Reading a nanobody interface on a Bacillales group-specific protein

The starting design is a 120-residue nanobody that sits with all three of its binding loops, CDR1, CDR2 and CDR3, against a group-specific protein from Bacillales.

Target sequence: MQNEEMDNIKIQIQKVMDLVYEKKNQREHKFLDTLLDKLKELSETVNTNSNIDELRKDSKLKGALRAYFDTNLVESYDEPLVIELDKLEVMLQQKTN

Starting nanobody: QVQLVESGGGMVQPGGSLRLSCAASGFTFRIFSMSWVRRAPGKGPEWVSVIEGVRGRASYADSVEGRFTISRDNAKNTLYLQMNSLKPEDTALYYCARQSNPRPTDFDYWGQGTQVTVSS

Co-folded model of the target and the binder:
């Protein structure tokens, strides 16, 4: 369960990074540079950390989707970057129970 | 398949209250801004209210502000409109609409509507 969850997080990080690179090919914007830097930091943390609960505690992506919606880059609510960034943020949410 | 199904309409007297519901399915409801739009007899569509998914802010048309309250329950994938102090001018077919993007008034899916009739 936790090993599978960590593997899924690794896969999702790469999906989001690929979509950020694709959007950067189309548009220059500082938000995309900032998001990419955060994703690279998160990827390094996942590769060196075996504890999913500690990963969720210190997630640097908190609020990233909200920040994206504050830009003029969003084309639609169901564009790939919105969908996959949302999924990643959900995976990284701290459990409250 | 995106589906929006409105309910809760009916006939009420002036000054009465109704609560409309919109059951959403087939998409990630909590991300999308959702609106109520109404169509009165012989008139074109009139935007009534919007509530944002991610940011949660609500806005109202001047004609309903202070009387109507839009809300959502993201756990139940349901949009609501509480309508108080109803007037005959509020008589209309009320639609639940999904915004396609963060810009206002750009809707890509609509329900069938629920009839609200305000008369003595």
């Amino acid at each position: 369960m936790q090993n599978e969850e960590m593997d899924n997080i690794k896969i999702q990080i790469q999906k989001v990074m690929d979509l950020v690179y694709e959007k950067k090919n189309q548009r220059e914007h500082k938000f995309l540079d900032t998001l990419l830097d955060k994703l690279k930091e998160l990827s390094e943390t996942v590769n060196t950390n075996s504890n999913i609960d500690e990963l969720r505690k210190d997630s640097k992506l908190k609020g990233a989707l909200r920040a994206y919606f504050d830009t003029n880059l969003v084309e639609s609510y169901d564009e790939p970057l919105v969908i996959e960034l949302d999924k990643l943020e959900v995976m990284l949410q701290q459990k409250t129970n | 398949q995106v589906q929006l199904v409105e309910s809760g309409g009916g006939m009420v007297q002036p000054g009465g209250s109704l609560r409309l519901s919109c059951a959403a399915s087939g998409f990630t409801f909590r991300i999308f801004s959702m609106s109520w739009v109404r169509r009165a007899p012989g008139k074109g569509p009139e935007w009534v209210s919007v509530i944002e998914g991610v940011r949660g802010r609500a806005s109202y048309a001047d004609s309903v502000e202070g009387r109507f309250t839009i809300s959502r329950d993201n756990a139940k994938n349901t949009l609501y409109l509480q309508m108080n102090s109803l007037k005959p001018e509020d008589t209309a077919l009320y639609y639940c609409a999904r915004q396609s993007n963060p810009r206002p008034t750009d809707f890509d899916y609509w329900g069938q509507g629920t009839q609200v009739t305000v008369s003595s």

Residues are numbered sequentially along each chain, not by an antibody scheme. The site is a target loop carrying Tyr77, flanked by helical residues that include Arg66, Phe69 and Asp86. CDR1 reaches from that loop to Asp86, CDR2 rests near Arg66, and CDR3 follows the loop's backbone. Every structure and every effect on binding here is computed rather than measured. Each design is built on and compared with the current lead, initially the starting nanobody.

The first design combines p.Val54Leu in CDR2 with p.Asn101Pro in CDR3 and is predicted to bind more weakly. Val54 lies against the target's Arg66 and Phe69, with a backbone hydrogen bond to Arg66, while Asn101 only grazes the target loop. The variant has no reliable pose. Proline may restrict the CDR3 backbone, but this pair cannot separate the two effects.

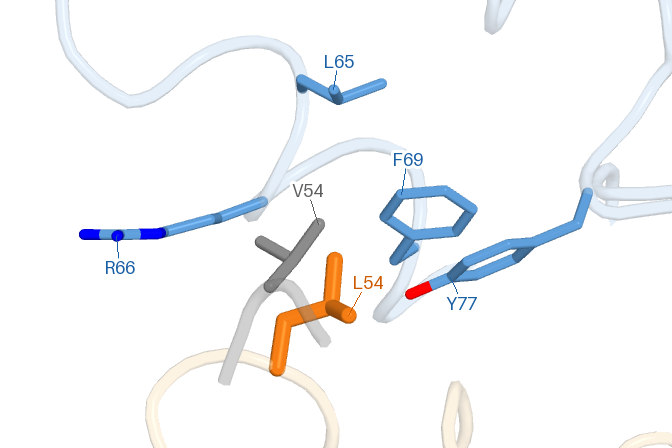
The p.Val54Leu substitution, with the old side chain in gray, the new one in orange, and target Leu65, Arg66, Phe69 and Tyr77 in blue. In every panel, a dashed line is a polar contact in that particular model; the description keeps to bonds found in a majority of the models.

In CDR1, p.Arg30Glu gives a predicted loss. Arg30 forms a salt bridge with target Asp86, and glutamate would put one negative charge opposite another. Repulsion is a reasonable inference, although the new complex is too uncertain to show it.

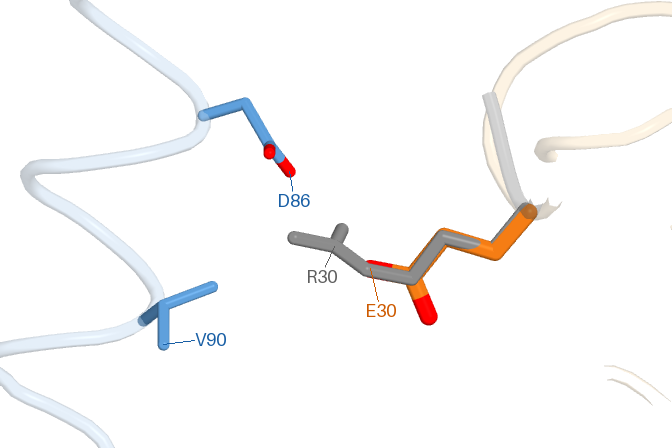
The p.Arg30Glu variant laid onto the earlier pose, near target Asp86 and Val90.

With p.Val54Asp and p.Pro102Leu together, the modelled interface deteriorates. The first puts a charge where valine meets target Phe69, and the second removes a rigid CDR3 ring that rests on target Val74 and Tyr77. Either could disturb nonpolar packing, and no dependable pose emerges to say which.

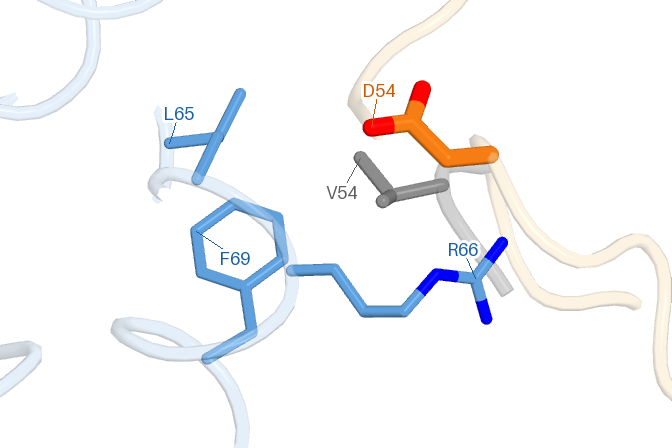
The p.Val54Asp substitution overlaid on the earlier pose, with target Leu65, Arg66 and Phe69.

The p.Ile31Asn design is expected to be a weaker binder. In CDR1, Ile31 nestles among the target's Phe69, Tyr77 and Asp86. The variant cannot be placed with confidence, but a polar amide is probably a poor replacement for hydrocarbon beside those aromatic rings.

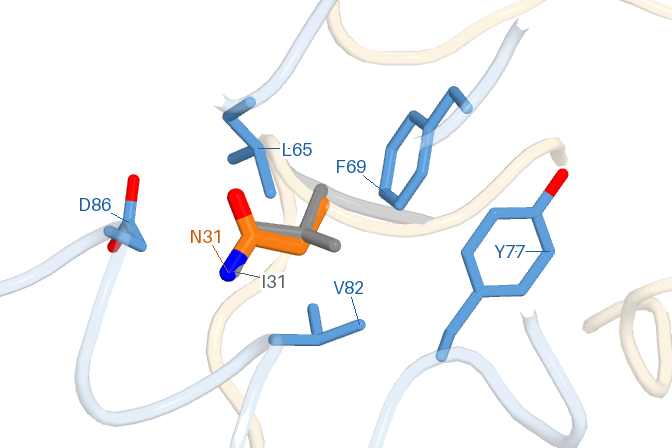
The p.Ile31Asn variant on the earlier pose, among target residues including Phe69, Tyr77 and Asp86.

Predicted binding is about the same after p.Arg57Thr. Neither arginine nor threonine keeps a steady contact with the target from this CDR2 position, which may be why losing length and charge matters little. The starting design remains the current lead.

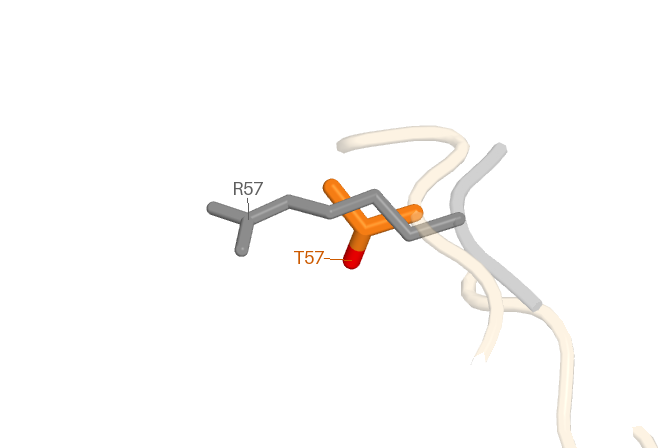
The p.Arg57Thr substitution, with no target residue close enough to draw.

Pairing p.Arg30Gly with p.Asn101Ser brings a predicted loss. Glycine has no side chain to pair with target Asp86, while serine shortens a residue that only brushes the target. The missing salt bridge is the likelier cause, though the paired changes and an uncertain pose leave that unproven.

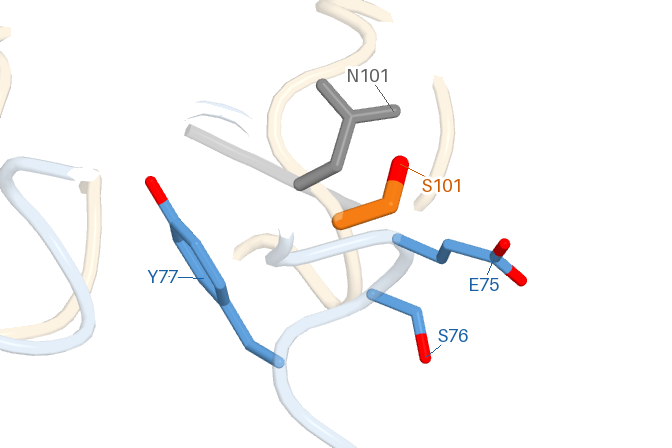
The p.Asn101Ser substitution beside target Glu75, Ser76 and Tyr77.

A design carrying p.Ser100Lys in CDR3 is predicted to bind more tightly. Serine and lysine make the same backbone-to-backbone hydrogen bond with target Tyr77, so the contacts do not explain the gain. A positive charge may suit a target loop containing Glu75 and Asp78. This design becomes the current lead.

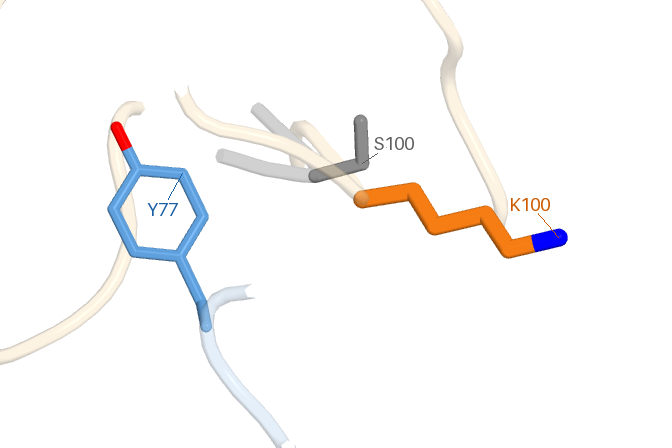
The p.Ser100Lys substitution next to target Tyr77.

Adding p.Ser33Asp in CDR1 leaves predicted binding essentially level. Like serine, aspartate hydrogen bonds to target Tyr77 and lies against it. Both small polar residues appear able to do this job, and the current lead keeps Ser33.

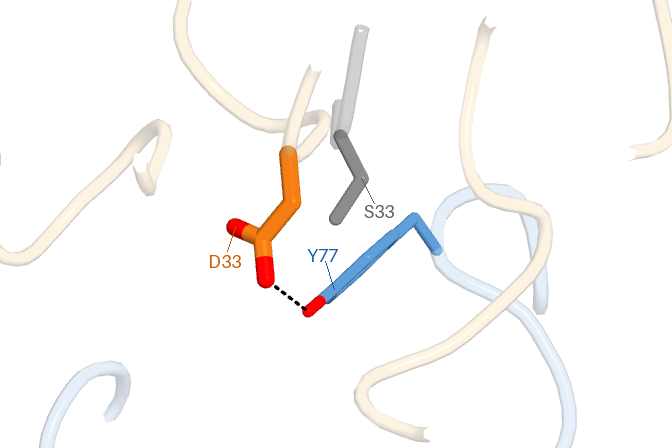
The p.Ser33Asp substitution with target Tyr77.

The p.Pro102Ile design is expected to bind about as well as the current lead. Isoleucine retains proline's contacts with target Val74 and Tyr77, reaches Phe69, and forms a backbone hydrogen bond with Glu75. The nanobody's Lys100 also gains a salt bridge to target Asp78. However, Ile31 loses contact with target Phe69 and Val54 loses its hydrogen bond to target Arg66, so the changes may cancel. Proline stays.

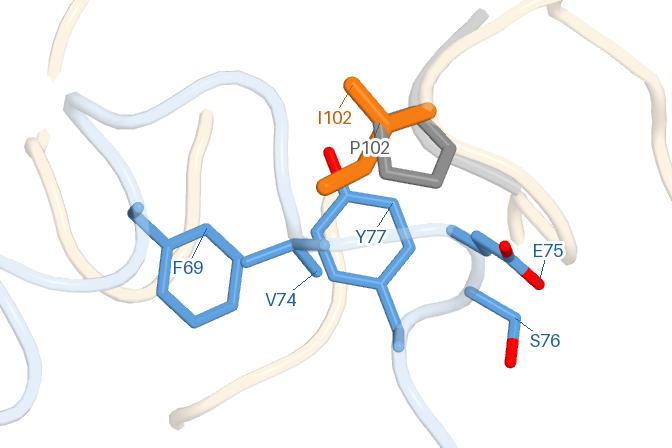
The p.Pro102Ile substitution among target Phe69, Val74, Glu75, Ser76 and Tyr77.

With p.Arg30Phe, the modelled interface deteriorates sharply. Phenylalanine offers bulk but no charge to complement target Asp86, and the nanobody no longer has a trustworthy pose. Together with the glutamate result, this suggests that arginine's positive charge matters here.

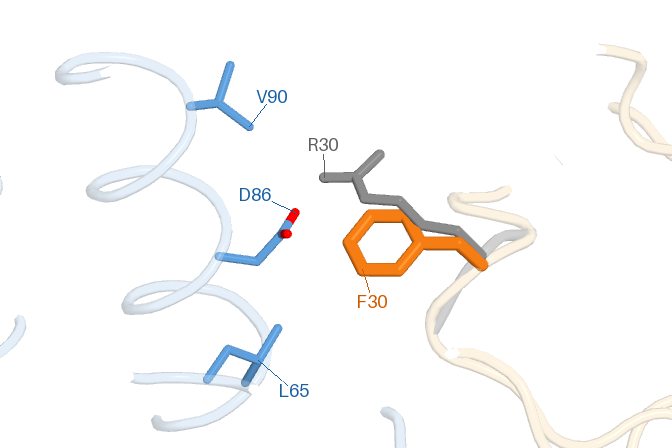
The p.Arg30Phe variant superimposed on the earlier pose, near target Leu65, Asp86 and Val90.

Made alone on the current lead, p.Val54Leu produces a large predicted gain. Leucine gives up the backbone hydrogen bond to target Arg66 but still lies against Arg66 and Phe69, and now reaches Leu65. Its extra carbon plausibly fills this patch of helix better. CDR3 also engages more closely: Arg98 forms a salt bridge with target Asp78, Lys100 meets target Ser76, and Asn101 hydrogen bonds to the backbone of target Glu75.

Leu54 joins Lys100 in the current lead. The earlier loss with leucine now points toward its partner, p.Asn101Pro, although that design also lacked Lys100.

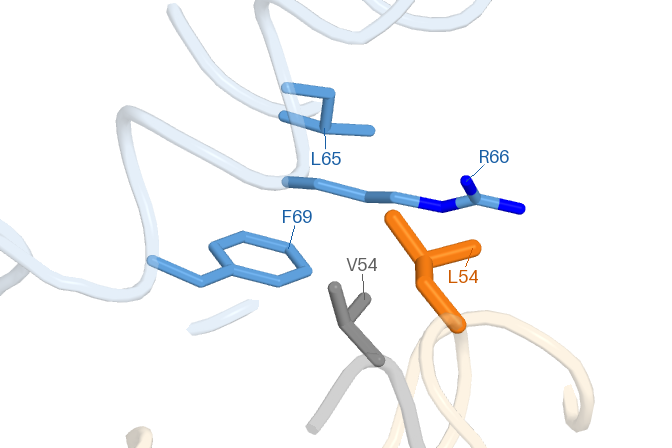
The p.Val54Leu substitution against target Leu65, Arg66 and Phe69.

Next door, p.Arg55Asn makes no appreciable difference to predicted binding. Arg55 leans on target Arg66 and forms a salt bridge with target Asp70, whereas asparagine only skims Arg66. Leu54 gains a backbone hydrogen bond to target Arg66, perhaps compensating. Arg55 is kept, but its salt bridge appears dispensable.

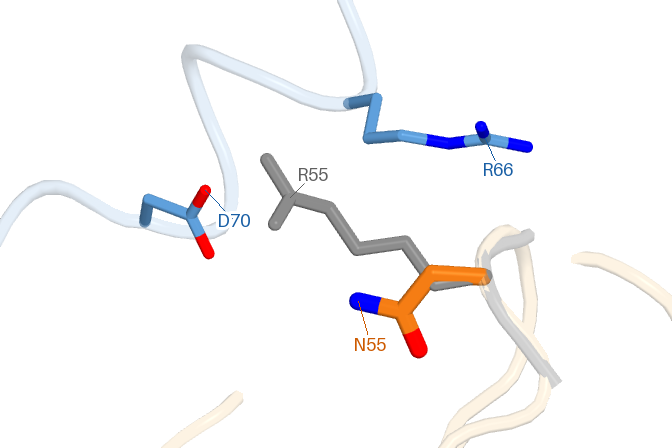
The p.Arg55Asn substitution near target Arg66 and Asp70.

The combination of p.Phe32Met and p.Asn101Leu is predicted to bind much more weakly. In CDR1, methionine still contacts target Tyr77, as phenylalanine does. Leucine touches target Glu75, but its side chain cannot make asparagine's hydrogen bond. Elsewhere, Ser33 trades its packing against target Tyr77 for a backbone hydrogen bond, Arg98 loses its salt bridge to target Asp78, and Lys100 leaves target Ser76. The hold on the target loop seems to loosen, with neither substitution singled out as the cause.

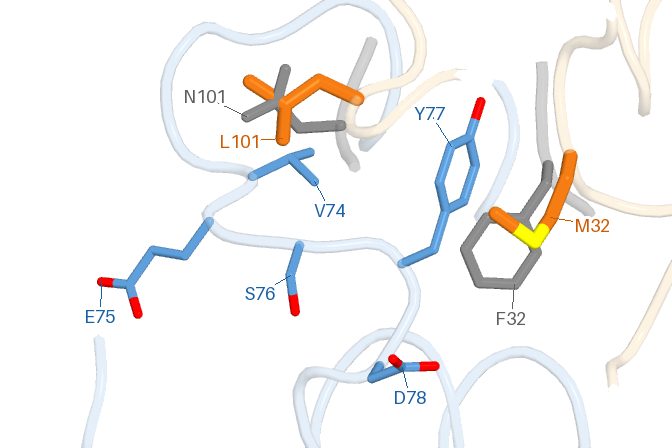
The p.Asn101Leu and p.Phe32Met substitutions along target residues Val74 to Asp78.

A design with p.Arg30Tyr and p.Asn101Gln shows a large predicted loss. Tyrosine cannot replace the salt bridge to target Asp86, and glutamine's longer reach may misplace the amide that bonds to the backbone of target Glu75. Without a credible pose, both explanations remain inferences.

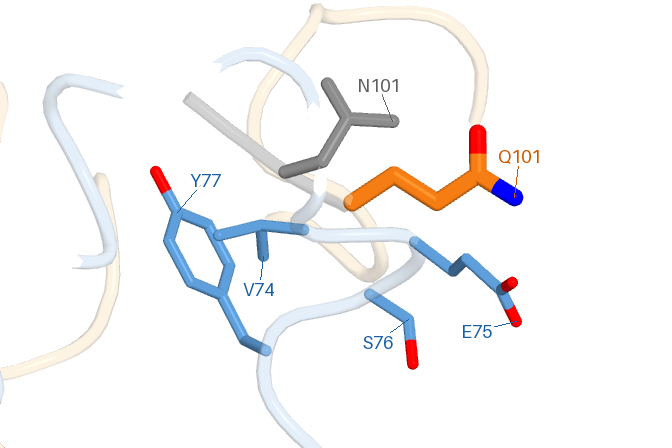
The p.Asn101Gln substitution beside target Val74, Glu75, Ser76 and Tyr77.

Introducing p.Lys100Trp with p.Pro102Met is expected to make a much weaker binder. In the current lead, Lys100 lies along target Ser76 and Tyr77, and Pro102 fits against target Phe69, Val74 and Tyr77. The variant's placement is unresolved. Added bulk, lost charge or a more flexible CDR3 could each contribute.

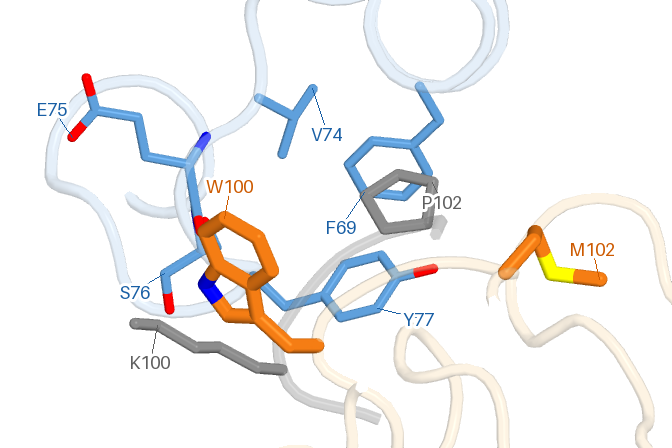
The p.Lys100Trp and p.Pro102Met variant laid onto the earlier pose, with target Phe69 and Val74 to Tyr77.

On its own, p.Asn101Ser leaves predicted binding roughly unchanged. Serine makes only glancing contact with the target loop, so asparagine's hydrogen bond to target Glu75 appears optional. This also supports blaming p.Arg30Gly for the loss when the two were paired. The current lead retains Asn101.

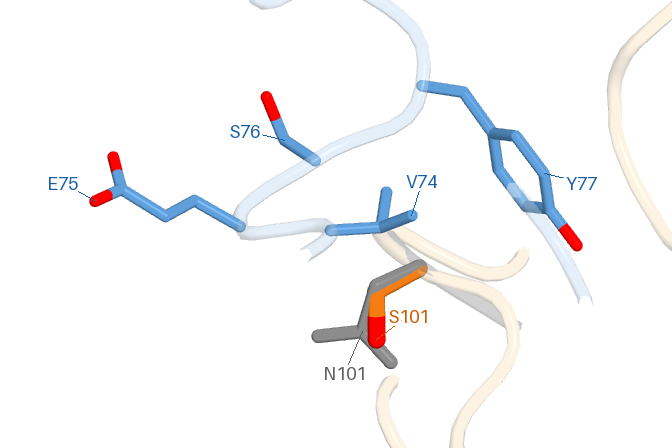
The p.Asn101Ser substitution alongside target Val74, Glu75, Ser76 and Tyr77.

With p.Arg57Tyr in CDR2 and p.Gln99Asn in CDR3, the modelled interface improves. Arg57 only brushes target Asp70, and tyrosine makes no lasting contact. At position 99, both amides merely graze target Tyr77. The nanobody's Asp108 also comes close to target Asp78, a normally unfavorable meeting of like charges. The contacts therefore do not explain the gain, and both substitutions are carried forward without separate credit.

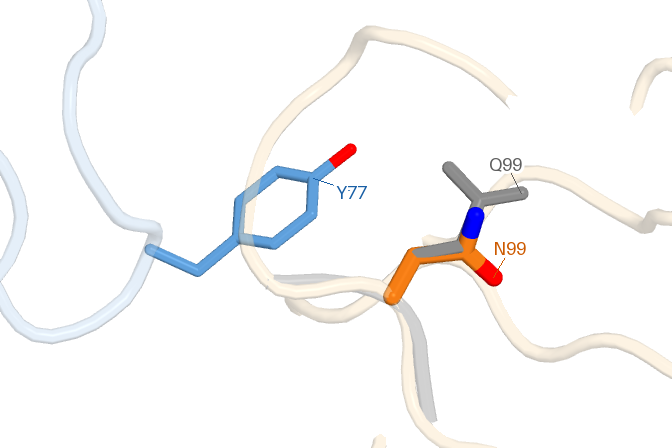
The p.Gln99Asn substitution near target Tyr77.

The best design overall carries p.Val54Leu, p.Arg57Tyr, p.Gln99Asn and p.Ser100Lys. It is predicted to bind much more tightly than the start, with moderate confidence in its modelled interface.

Final nanobody: QVQLVESGGGMVQPGGSLRLSCAASGFTFRIFSMSWVRRAPGKGPEWVSVIEGLRGYASYADSVEGRFTISRDNAKNTLYLQMNSLKPEDTALYYCARNKNPRPTDFDYWGQGTQVTVSS

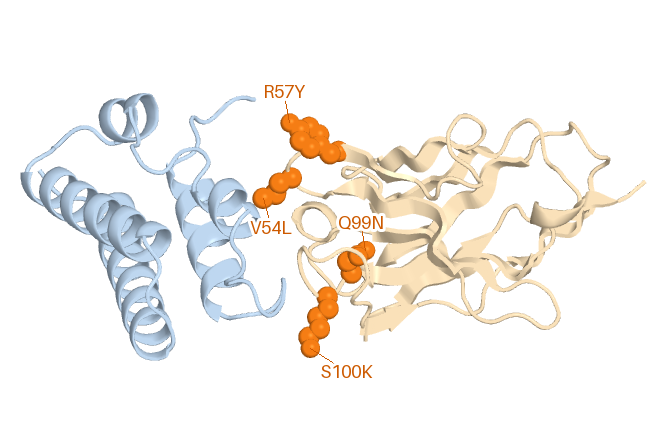
The whole final complex, with the target in pale blue, the nanobody in pale orange, and side chains that differ from the start as orange spheres.

Against this target, the predictions favor a binder with arginine at position 30 to pair with target Asp86, a hydrophobic residue such as isoleucine at 31 beside target Phe69 and Tyr77, and leucine at 54 to cover target Leu65, Arg66 and Phe69. Along the acidic target loop, they favor lysine over serine at 100. The best design also keeps Phe32, a small polar residue at 33 and Pro102 around target Tyr77, with Arg98 facing target Asp78. Tyr57 and Asn99 are favored as a pair, for reasons that remain unclear.

The predictions tolerate aspartate at binder position 33, asparagine at 55, serine at 101 and isoleucine at 102. They argue against giving up the positive charge at 30 or making 31 polar. Methionine at 32, aspartate at 54, tryptophan at 100, proline, leucine or glutamine at 101, and leucine or methionine at 102 also call for caution, although each appears only in a paired design.